Target, the bacterial enamine deaminase RidA: MEIKEITPSEYKVPKRYWRGVVVGDLVLLSGTGGIDPETDTVLPTIEEQAEMVFQRIVRSLKVAGTSPEYVIRRTTYLVDPLKNIRVVGEIEKKYLPYPKASSTVGVTALARPGMLIEVDIMAIKPKTRKSTRGKARRGRRKQ

Starting binder, a nanobody: QVQLQESGGGLVQAGGSLRLSCAASGNDFSGYFMGWYRQAPGKEREFVAAIFSDKYISYADSVKGRFTISRDNAKNTVYLQMNSLKPEDTAVYYCASGARLYWGQGTQVTVSS

The two are predicted to dock like this:
């Protein structure tokens, strides 16, 4: 089964790791942190960090050929979880409102000073089946 | 249906000013990062400025001190005030939302020497 890198065109990707990978129908995103990728700066508040995290996740899912309803696992690493979990949950709901296997784990620190949140995502791609050709080549092909 | 529409571009002499606007419709973008990007002919699209709130505003080094980004959440609109314009600021300027999730169609800014 072929392993494919996910690289959004607007980001410079470090040689040490991939933004994410696609293996068959499985999509794995690297951890997404509360960092503005345009300036490589840690955002000042949990709200800004979480907004950036989930907006980048949705973008990466789209690049991978999938979308938020196909997220099957979400793991959130959170500094000060009792303080921050409520606002993160509200922001997450805006972007990933669908049922999924999930966990939230409190941590002492993340990789950058001031970083409060990092999120891992596992998703599946919708299947593109040849079965649509017989009848639904037209349904899909409706165009 | 999400749409971003830029306006306010045009032709201006070096040293002049322009104000760009980006009206968003089809969603409430008050909780989203909003930004401006630009693309000169034959070049890659580059970051200009971004705003989330009055507490987070960022600029590319090439425009710091000359450009000011702001937003009016009641109008769902983002602005870019461009002062002390230079010929190298000539580009199509694009509004974007959500870490480049949504894009406008662009507005041309041309700065003559």
């Amino acid at each position: 089964m072929e392993i494919k890198e996910i690289t959004p065109s607007e980001y410079k990707v470090p040689k040490r790791y991939w933004r994410g990978v696609v293996v068959g129908d499985l999509v794995l995103l690297s951890g997404t942190g509360g960092i503005d990728p345009e300036t490589d700066t840690v955002l000042p508040t949990i709200e800004e960090q979480a907004e950036m995290v989930f907006q980048r996740i949705v973008r990466s899912l789209k690049v991978a050929g999938t979308s938020p309803e196909y997220v099957i696992r979400r793991t959130t690493y959170l500094v000060d979880p009792l303080k921050n979990i409520r606002v993160v949950g509200e922001i997450e709901k805006k972007y990933l409102p669908y049922p999924k296997a999930s966990s939230t784990v409190g941590v002492t620190a993340l990789a950058r000073p001031g970083m409060l949140i990092e999120v891992d995502i596992m998703a599946i791609k919708p299947k593109t089946r040849k079965s649509t050709r017989g009848k639904a080549r037209r349904g899909r092909r409706k165009q | 249906q999400v749409q971003l529409q830029e306006s306010g571009g045009g032709l201006v002499q070096a040293g002049g000013s322009l104000r760009l606007s980006c009206a968003a419709s089809g969603n409430d973008f008050s909780g989203y990062f909003m930004g401006w990007y630009r693309q000169a002919p034959g070049k890659e699209r580059e970051f200009v400025a971004a705003i989330f709130s009055d507490k987070y505003i960022s600029y590319a080094d090439s425009v710091k001190g000359r450009f000011t980004i702001s937003r009016d959440n009641a109008k769902n609109t983002v602005y870019l005030q461009m002062n002390s314009l230079k010929p190298e600021d000539t580009a199509v300027y694009y509004c974007a939302s959500g870490a480049r999730l949504y894009w406008g169609q662009g507005t041309q800014v041309t700065v003559s020497s």

The site on RidA comprised an acidic loop bearing Asp36 and Glu38, a hydrophobic patch formed by Leu43, Pro44 and Met52, and helical residues including Glu48, Glu51, Gln55, Arg59 and Lys94. The nanobody met it with all three complementarity-determining regions (CDRs) and part of its framework. Numbering is sequential along each chain, and all mutations were in the binder. Structures and binding changes alike were computed, not measured.

## Mutant 1

With glycine in place of Tyr32 in CDR1, predicted binding moved sharply downward from the reference (the best design so far, initially the starting one). The tyrosine had rested against target Lys94 and Tyr95, and the mutant could not be placed reliably. Glycine may have made the loop too flexible.

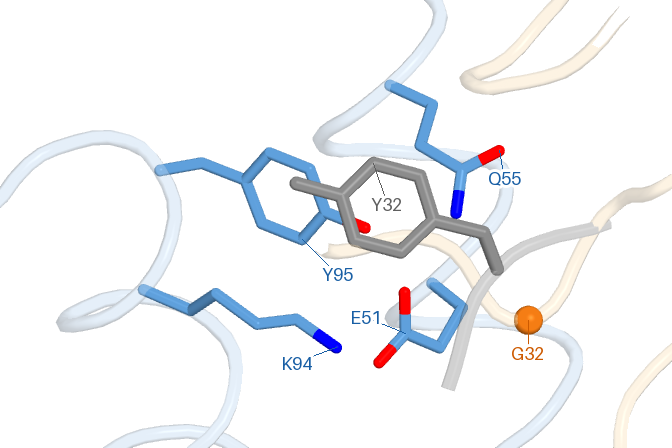
Glycine (orange) in place of Tyr32 (gray), overlaid on the reference pose near target Lys94 and Tyr95 (blue). Here and below, any dashes link polar atoms that lie close in one sampled model; the text counts only contacts that most of the models share.

## Mutant 2

Proline in place of Gly31 with valine in place of Phe33, both in CDR1, was predicted to reduce affinity greatly. Gly31 had only grazed the target, whereas Phe33 had covered target Leu43, Glu48, Glu51 and Met52. No dependable complex emerged, and the two effects could not be separated.

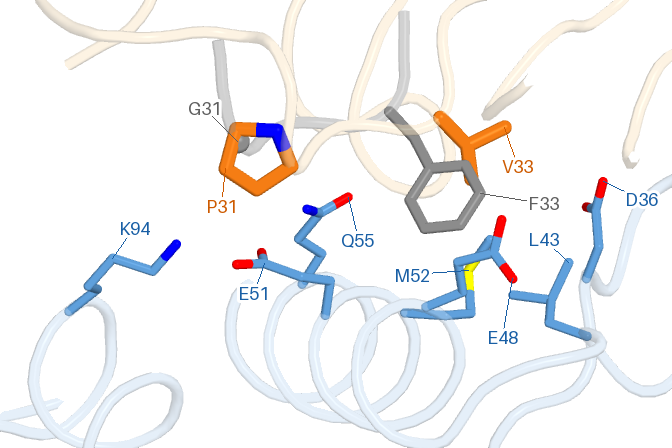
Proline and valine in place of Gly31 and Phe33, with target Leu43, Glu51, Met52 and Gln55.

## Mutant 3

With valine in place of Phe33 and alanine in place of Tyr56, modelled binding fell steeply. Tyr56, in CDR2, had hydrogen-bonded to target Asp36 and lain against Leu43, Pro44 and Glu48. The mutant's position was uncertain, perhaps because both rings had helped cover the hydrophobic patch.

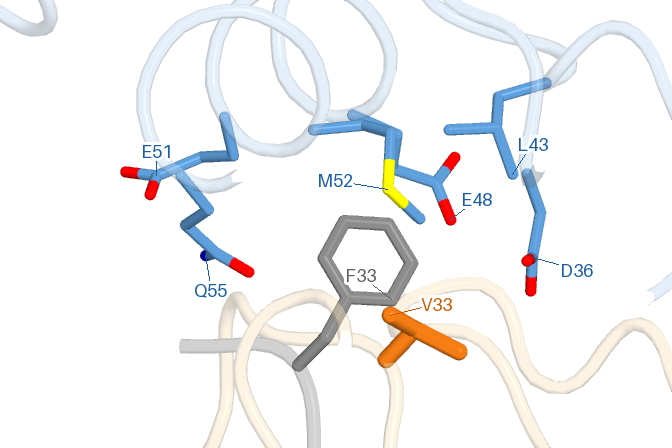
Valine in place of Phe33, with target Leu43, Glu48, Glu51 and Met52.

## Mutant 4

Tryptophan in place of Tyr56 greatly weakened predicted binding and left no reliable pose. Tryptophan is aromatic too, but it is bulkier and lacks the hydroxyl that probably bonded to target Asp36.

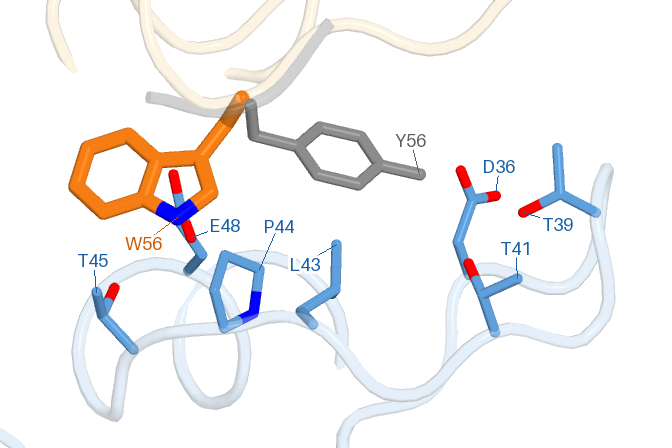
Tryptophan in place of Tyr56, overlaid on the reference pose near target Asp36, Leu43 and Pro44.

## Mutant 5

The mutant with threonine in place of Tyr32 and tyrosine in place of Phe33 was predicted to bind far more strongly, and became the reference. Tyr33 kept contact with target Met52, gave up Leu43, Glu48 and Glu51, and gained a hydrogen bond to Asp36. Thr32 lost target Lys94 and Tyr95 and merely brushed Gln55, so those earlier contacts appeared dispensable. Pairing a hydroxyl with a carboxylate plausibly helped, but neither mutation was tested alone.

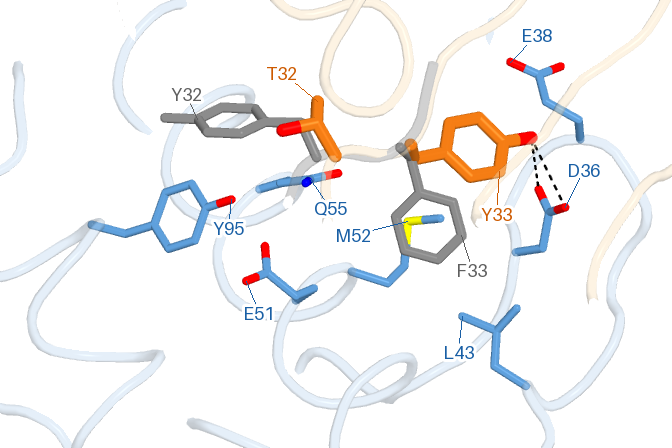
Threonine and tyrosine in place of Tyr32 and Phe33, with target Asp36, Met52, Gln55 and Tyr95.

## Mutant 6

With tyrosine in place of Ser58 and glycine in place of Arg100, the modelled grip was far looser. Ser58, in CDR2, had scarcely reached target Asp36 and Thr39. Arg100, in CDR3, had formed a salt bridge with target Glu38 and contacted Glu10, Tyr11 and Arg59. No clear pose resulted, and losing a positive charge beside acidic residues may have contributed.

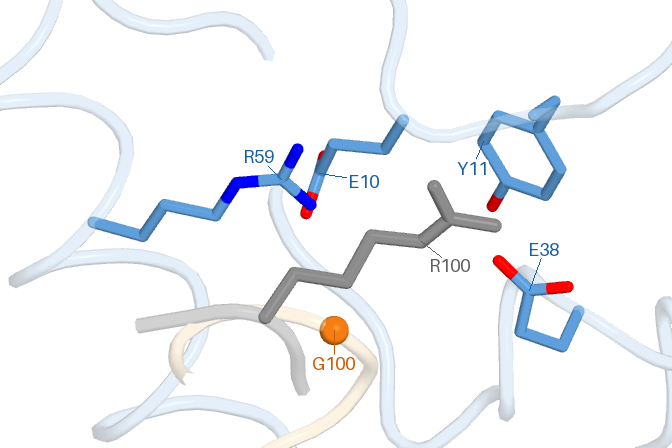
Glycine in place of Arg100, with target Glu10, Tyr11, Glu38 and Arg59.

## Mutant 7

Per the model, serine in place of Tyr56 moved binding sharply downward, leaving the complex ill defined. Serine retains a hydroxyl, but was probably too short to reach target Asp36 or cover Leu43 and Pro44.

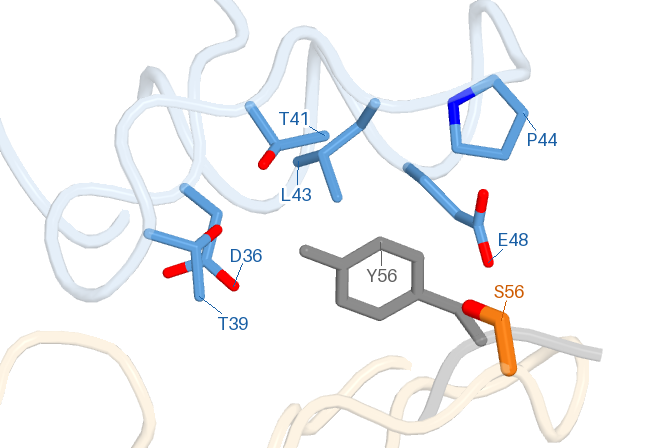
Serine in place of Tyr56, overlaid on the reference pose near target Asp36, Leu43 and Pro44.

## Mutant 8

Leucine in place of Gly31 with arginine in place of Gly98, in CDR3, greatly reduced computed affinity. The glycines had lightly touched target Glu51 and Gln55, respectively. The mutant found no convincing fit, possibly for lack of room for the added side chains.

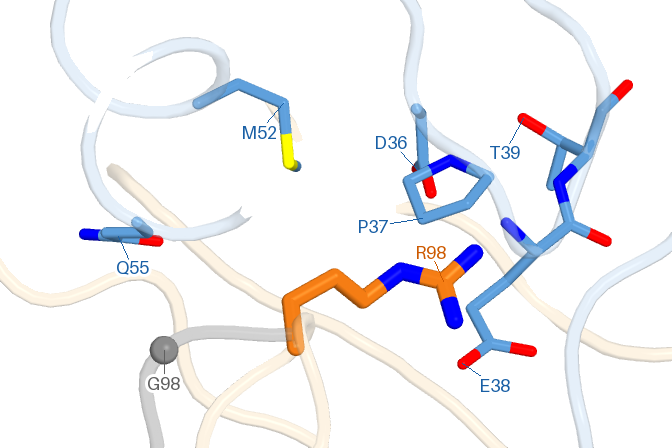
Arginine in place of Gly98, overlaid on the reference pose near target Asp36, Glu38, Met52 and Gln55.

## Mutant 9

With isoleucine in place of Phe52 in CDR2, predicted binding fell steeply. The ring had lain across target Leu43, Glu48, Glu51 and Met52. No trustworthy pose remained, suggesting that a side chain branched near the backbone suited this surface poorly.

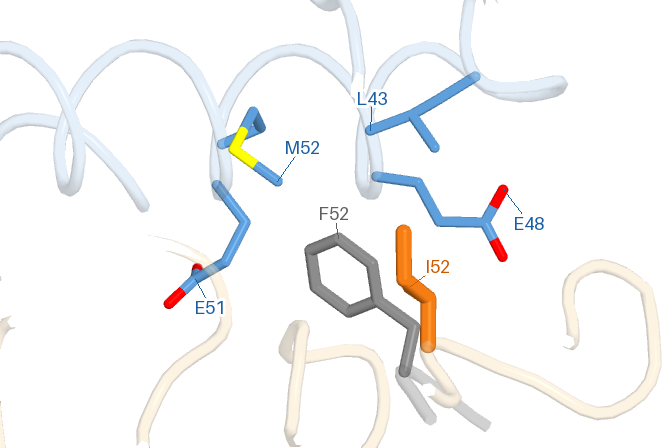
Isoleucine in place of Phe52, with target Leu43, Glu48, Glu51 and Met52.

## Mutant 10

Phenylalanine in place of Gly98 with tyrosine in place of Leu101, both in CDR3, greatly weakened modelled binding. Gly98 had sat beside target Gln55, and Leu101 against Val58 and Arg59. The rings may have crowded this helix, although the structure was too uncertain to tell.

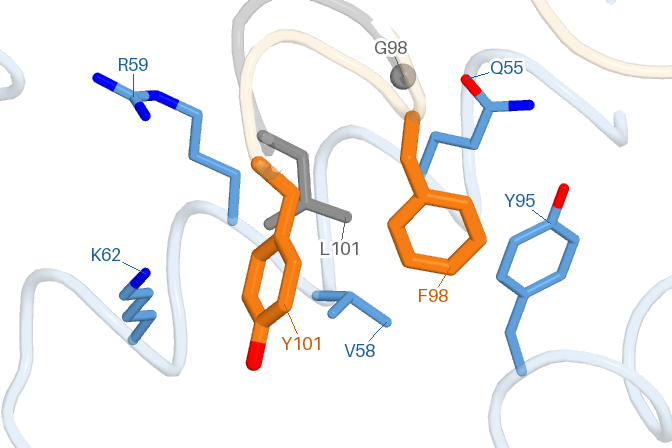
Phenylalanine and tyrosine in place of Gly98 and Leu101, with target Gln55, Val58 and Arg59.

## Mutant 11

The mutant with methionine in place of Phe52 was expected to bind more strongly, and became the reference. Methionine touched the same target residues as the ring, and its flexible, unbranched chain may have fitted where isoleucine could not. Elsewhere, binder Asp28 gained a salt bridge to target Lys94 and binder Gly31 a backbone hydrogen bond to target Gln55, while CDR3 lost contact with target Tyr11 and Met52.

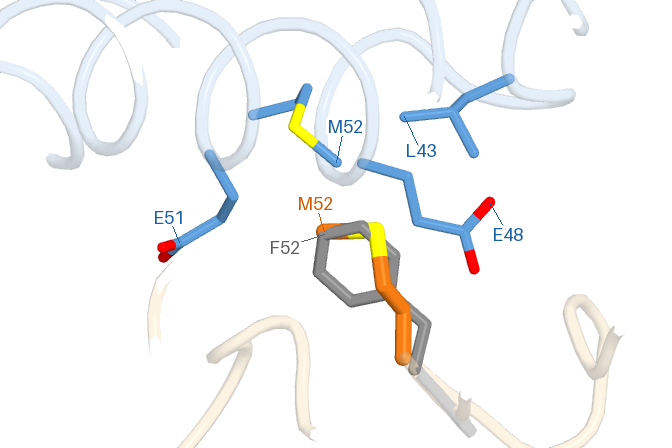
Methionine in place of Phe52, with target Leu43, Glu48, Glu51 and Met52.

## Mutant 12

With alanine in place of Gly98, the binder was predicted to grip about as tightly, and the reference was retained. Alanine settled against target Gln55, while binder Ala99 lost contact with target Pro37, a seemingly even trade.

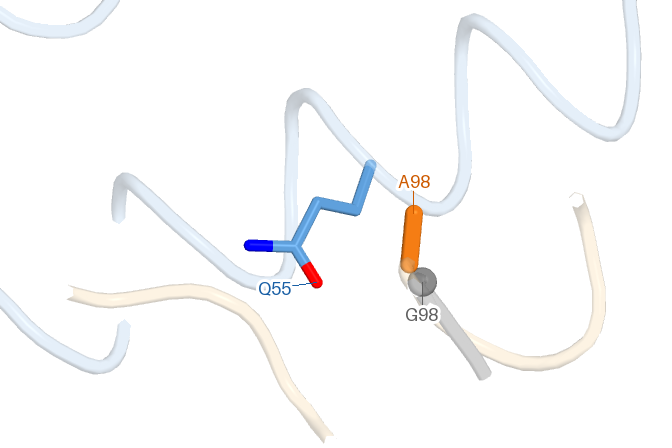
Alanine in place of Gly98, with target Gln55.

## Mutant 13

Phenylalanine in place of Tyr56 moved computed binding sharply downward. The ring still met target Asp36 and Leu43, but lost Pro44 and the reference's hydrogen bonds to Asp36 and Thr39. Because only the hydroxyl had been removed, those bonds appeared central to the tyrosine's role.

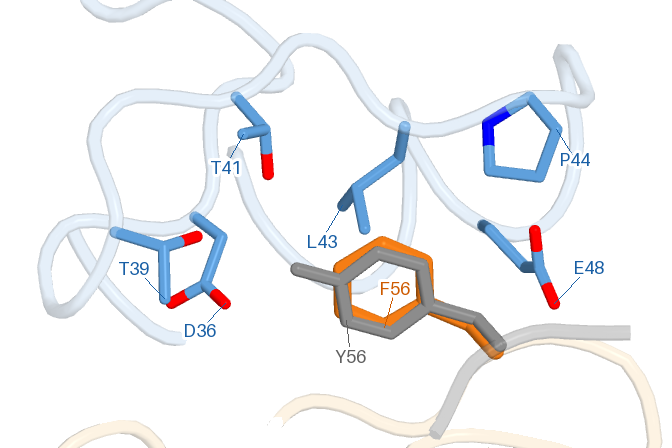
Phenylalanine in place of Tyr56, with target Asp36, Thr39, Leu43 and Pro44.

## Mutant 14

Leucine in place of Gly31 with tyrosine in place of Leu101 reduced predicted affinity. Tyr101 kept target Val58 and Arg59 and added Lys62, including a backbone hydrogen bond. Leu31 made no stable contact, and binder Phe29 took over the backbone bond to target Gln55. Binder Asp28 lost its salt bridge to target Lys94, so a rearranged CDR1 may have outweighed the gains.

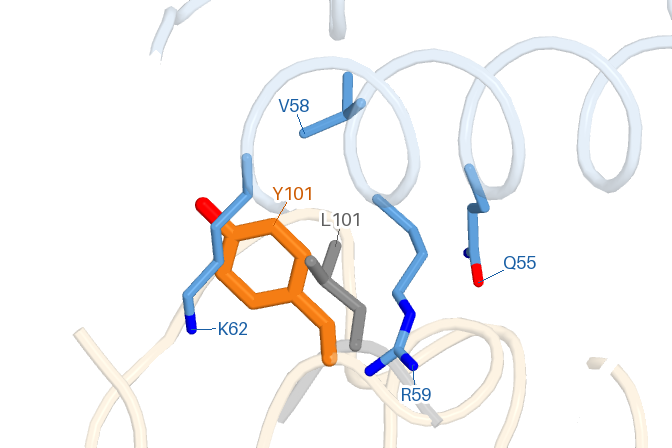
Tyrosine in place of Leu101, with target Val58, Arg59 and Lys62.

## Mutant 15

With leucine in place of Tyr56 and histidine in place of Ser58, modelled binding fell steeply, and no credible pose emerged. Leucine's side chain cannot hydrogen-bond to target Asp36 or Thr39, a likely cost, but the effect of histidine beside those residues was not isolated.

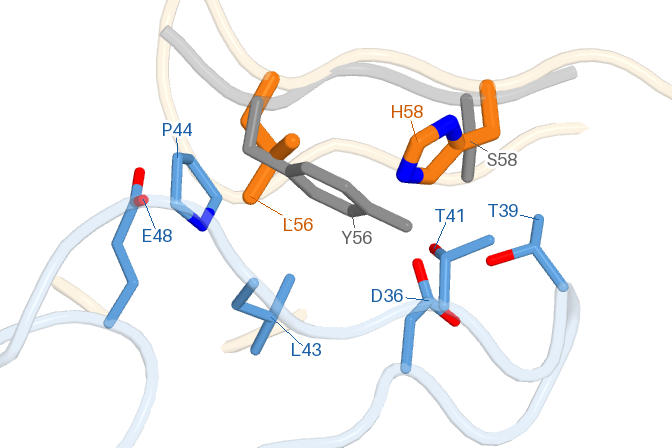
Leucine and histidine in place of Tyr56 and Ser58, with target Asp36, Thr39 and Leu43.

## Mutant 16

Phenylalanine in place of Ala99 in CDR3 strengthened predicted binding and was carried forward. Alanine had contacted only target Pro37, whereas the ring also reached Glu38, Met52 and Arg56, probably filling unused space between loop and helix. Binder Phe47 gained target Thr39, although some contacts lapsed, including that of binder Leu101 with target Val58.

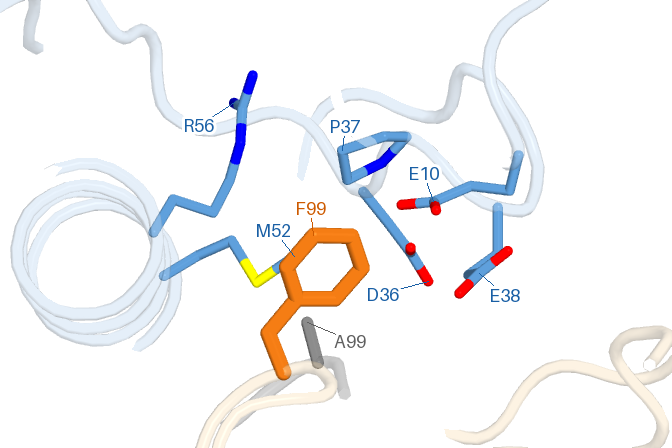
Phenylalanine in place of Ala99, with target Pro37, Glu38, Met52 and Arg56.

## Final design

Mutant 16 was the best overall, with far stronger predicted binding than the start. It carried Thr32, Tyr33, Met52 and Phe99.

Final sequence: QVQLQESGGGLVQAGGSLRLSCAASGNDFSGTYMGWYRQAPGKEREFVAAIMSDKYISYADSVKGRFTISRDNAKNTVYLQMNSLKPEDTAVYYCASGFRLYWGQGTQVTVSS

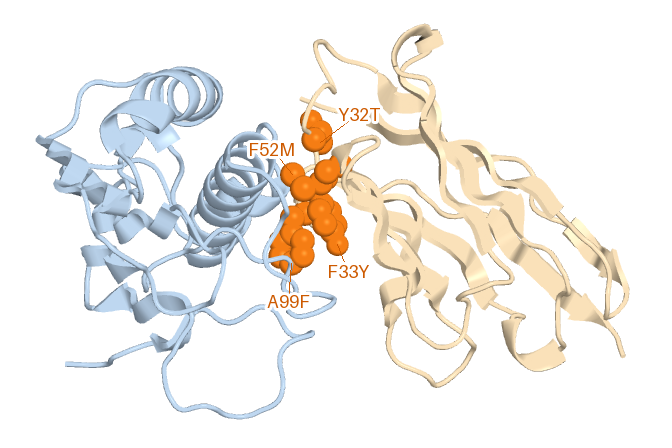
The final complex, with RidA pale blue, the nanobody pale orange and the mutated side chains as orange spheres.

The predictions favored a binder that hydrogen-bonded to the acidic loop while covering the adjacent hydrophobic patch. Tyrosines at binder positions 33 and 56 did both, sharing target Asp36. Binder position 52 did best with flexible, hydrophobic methionine, and 99 with an aromatic ring. Binder Arg100 and framework Tyr37 engaged target Glu38, and binder Ser53 bonded to target Glu48, although their individual contributions were untested.

The predictions disfavored every tested replacement of binder Tyr56, as well as isoleucine at 52 and glycine at 32. Valine at 33, glycine at 100, tyrosine at 101 and larger residues at 31, 58 or 98 appeared only in unfavorable pairs, apart from a neutral alanine at 98, so the case for avoiding each was less certain.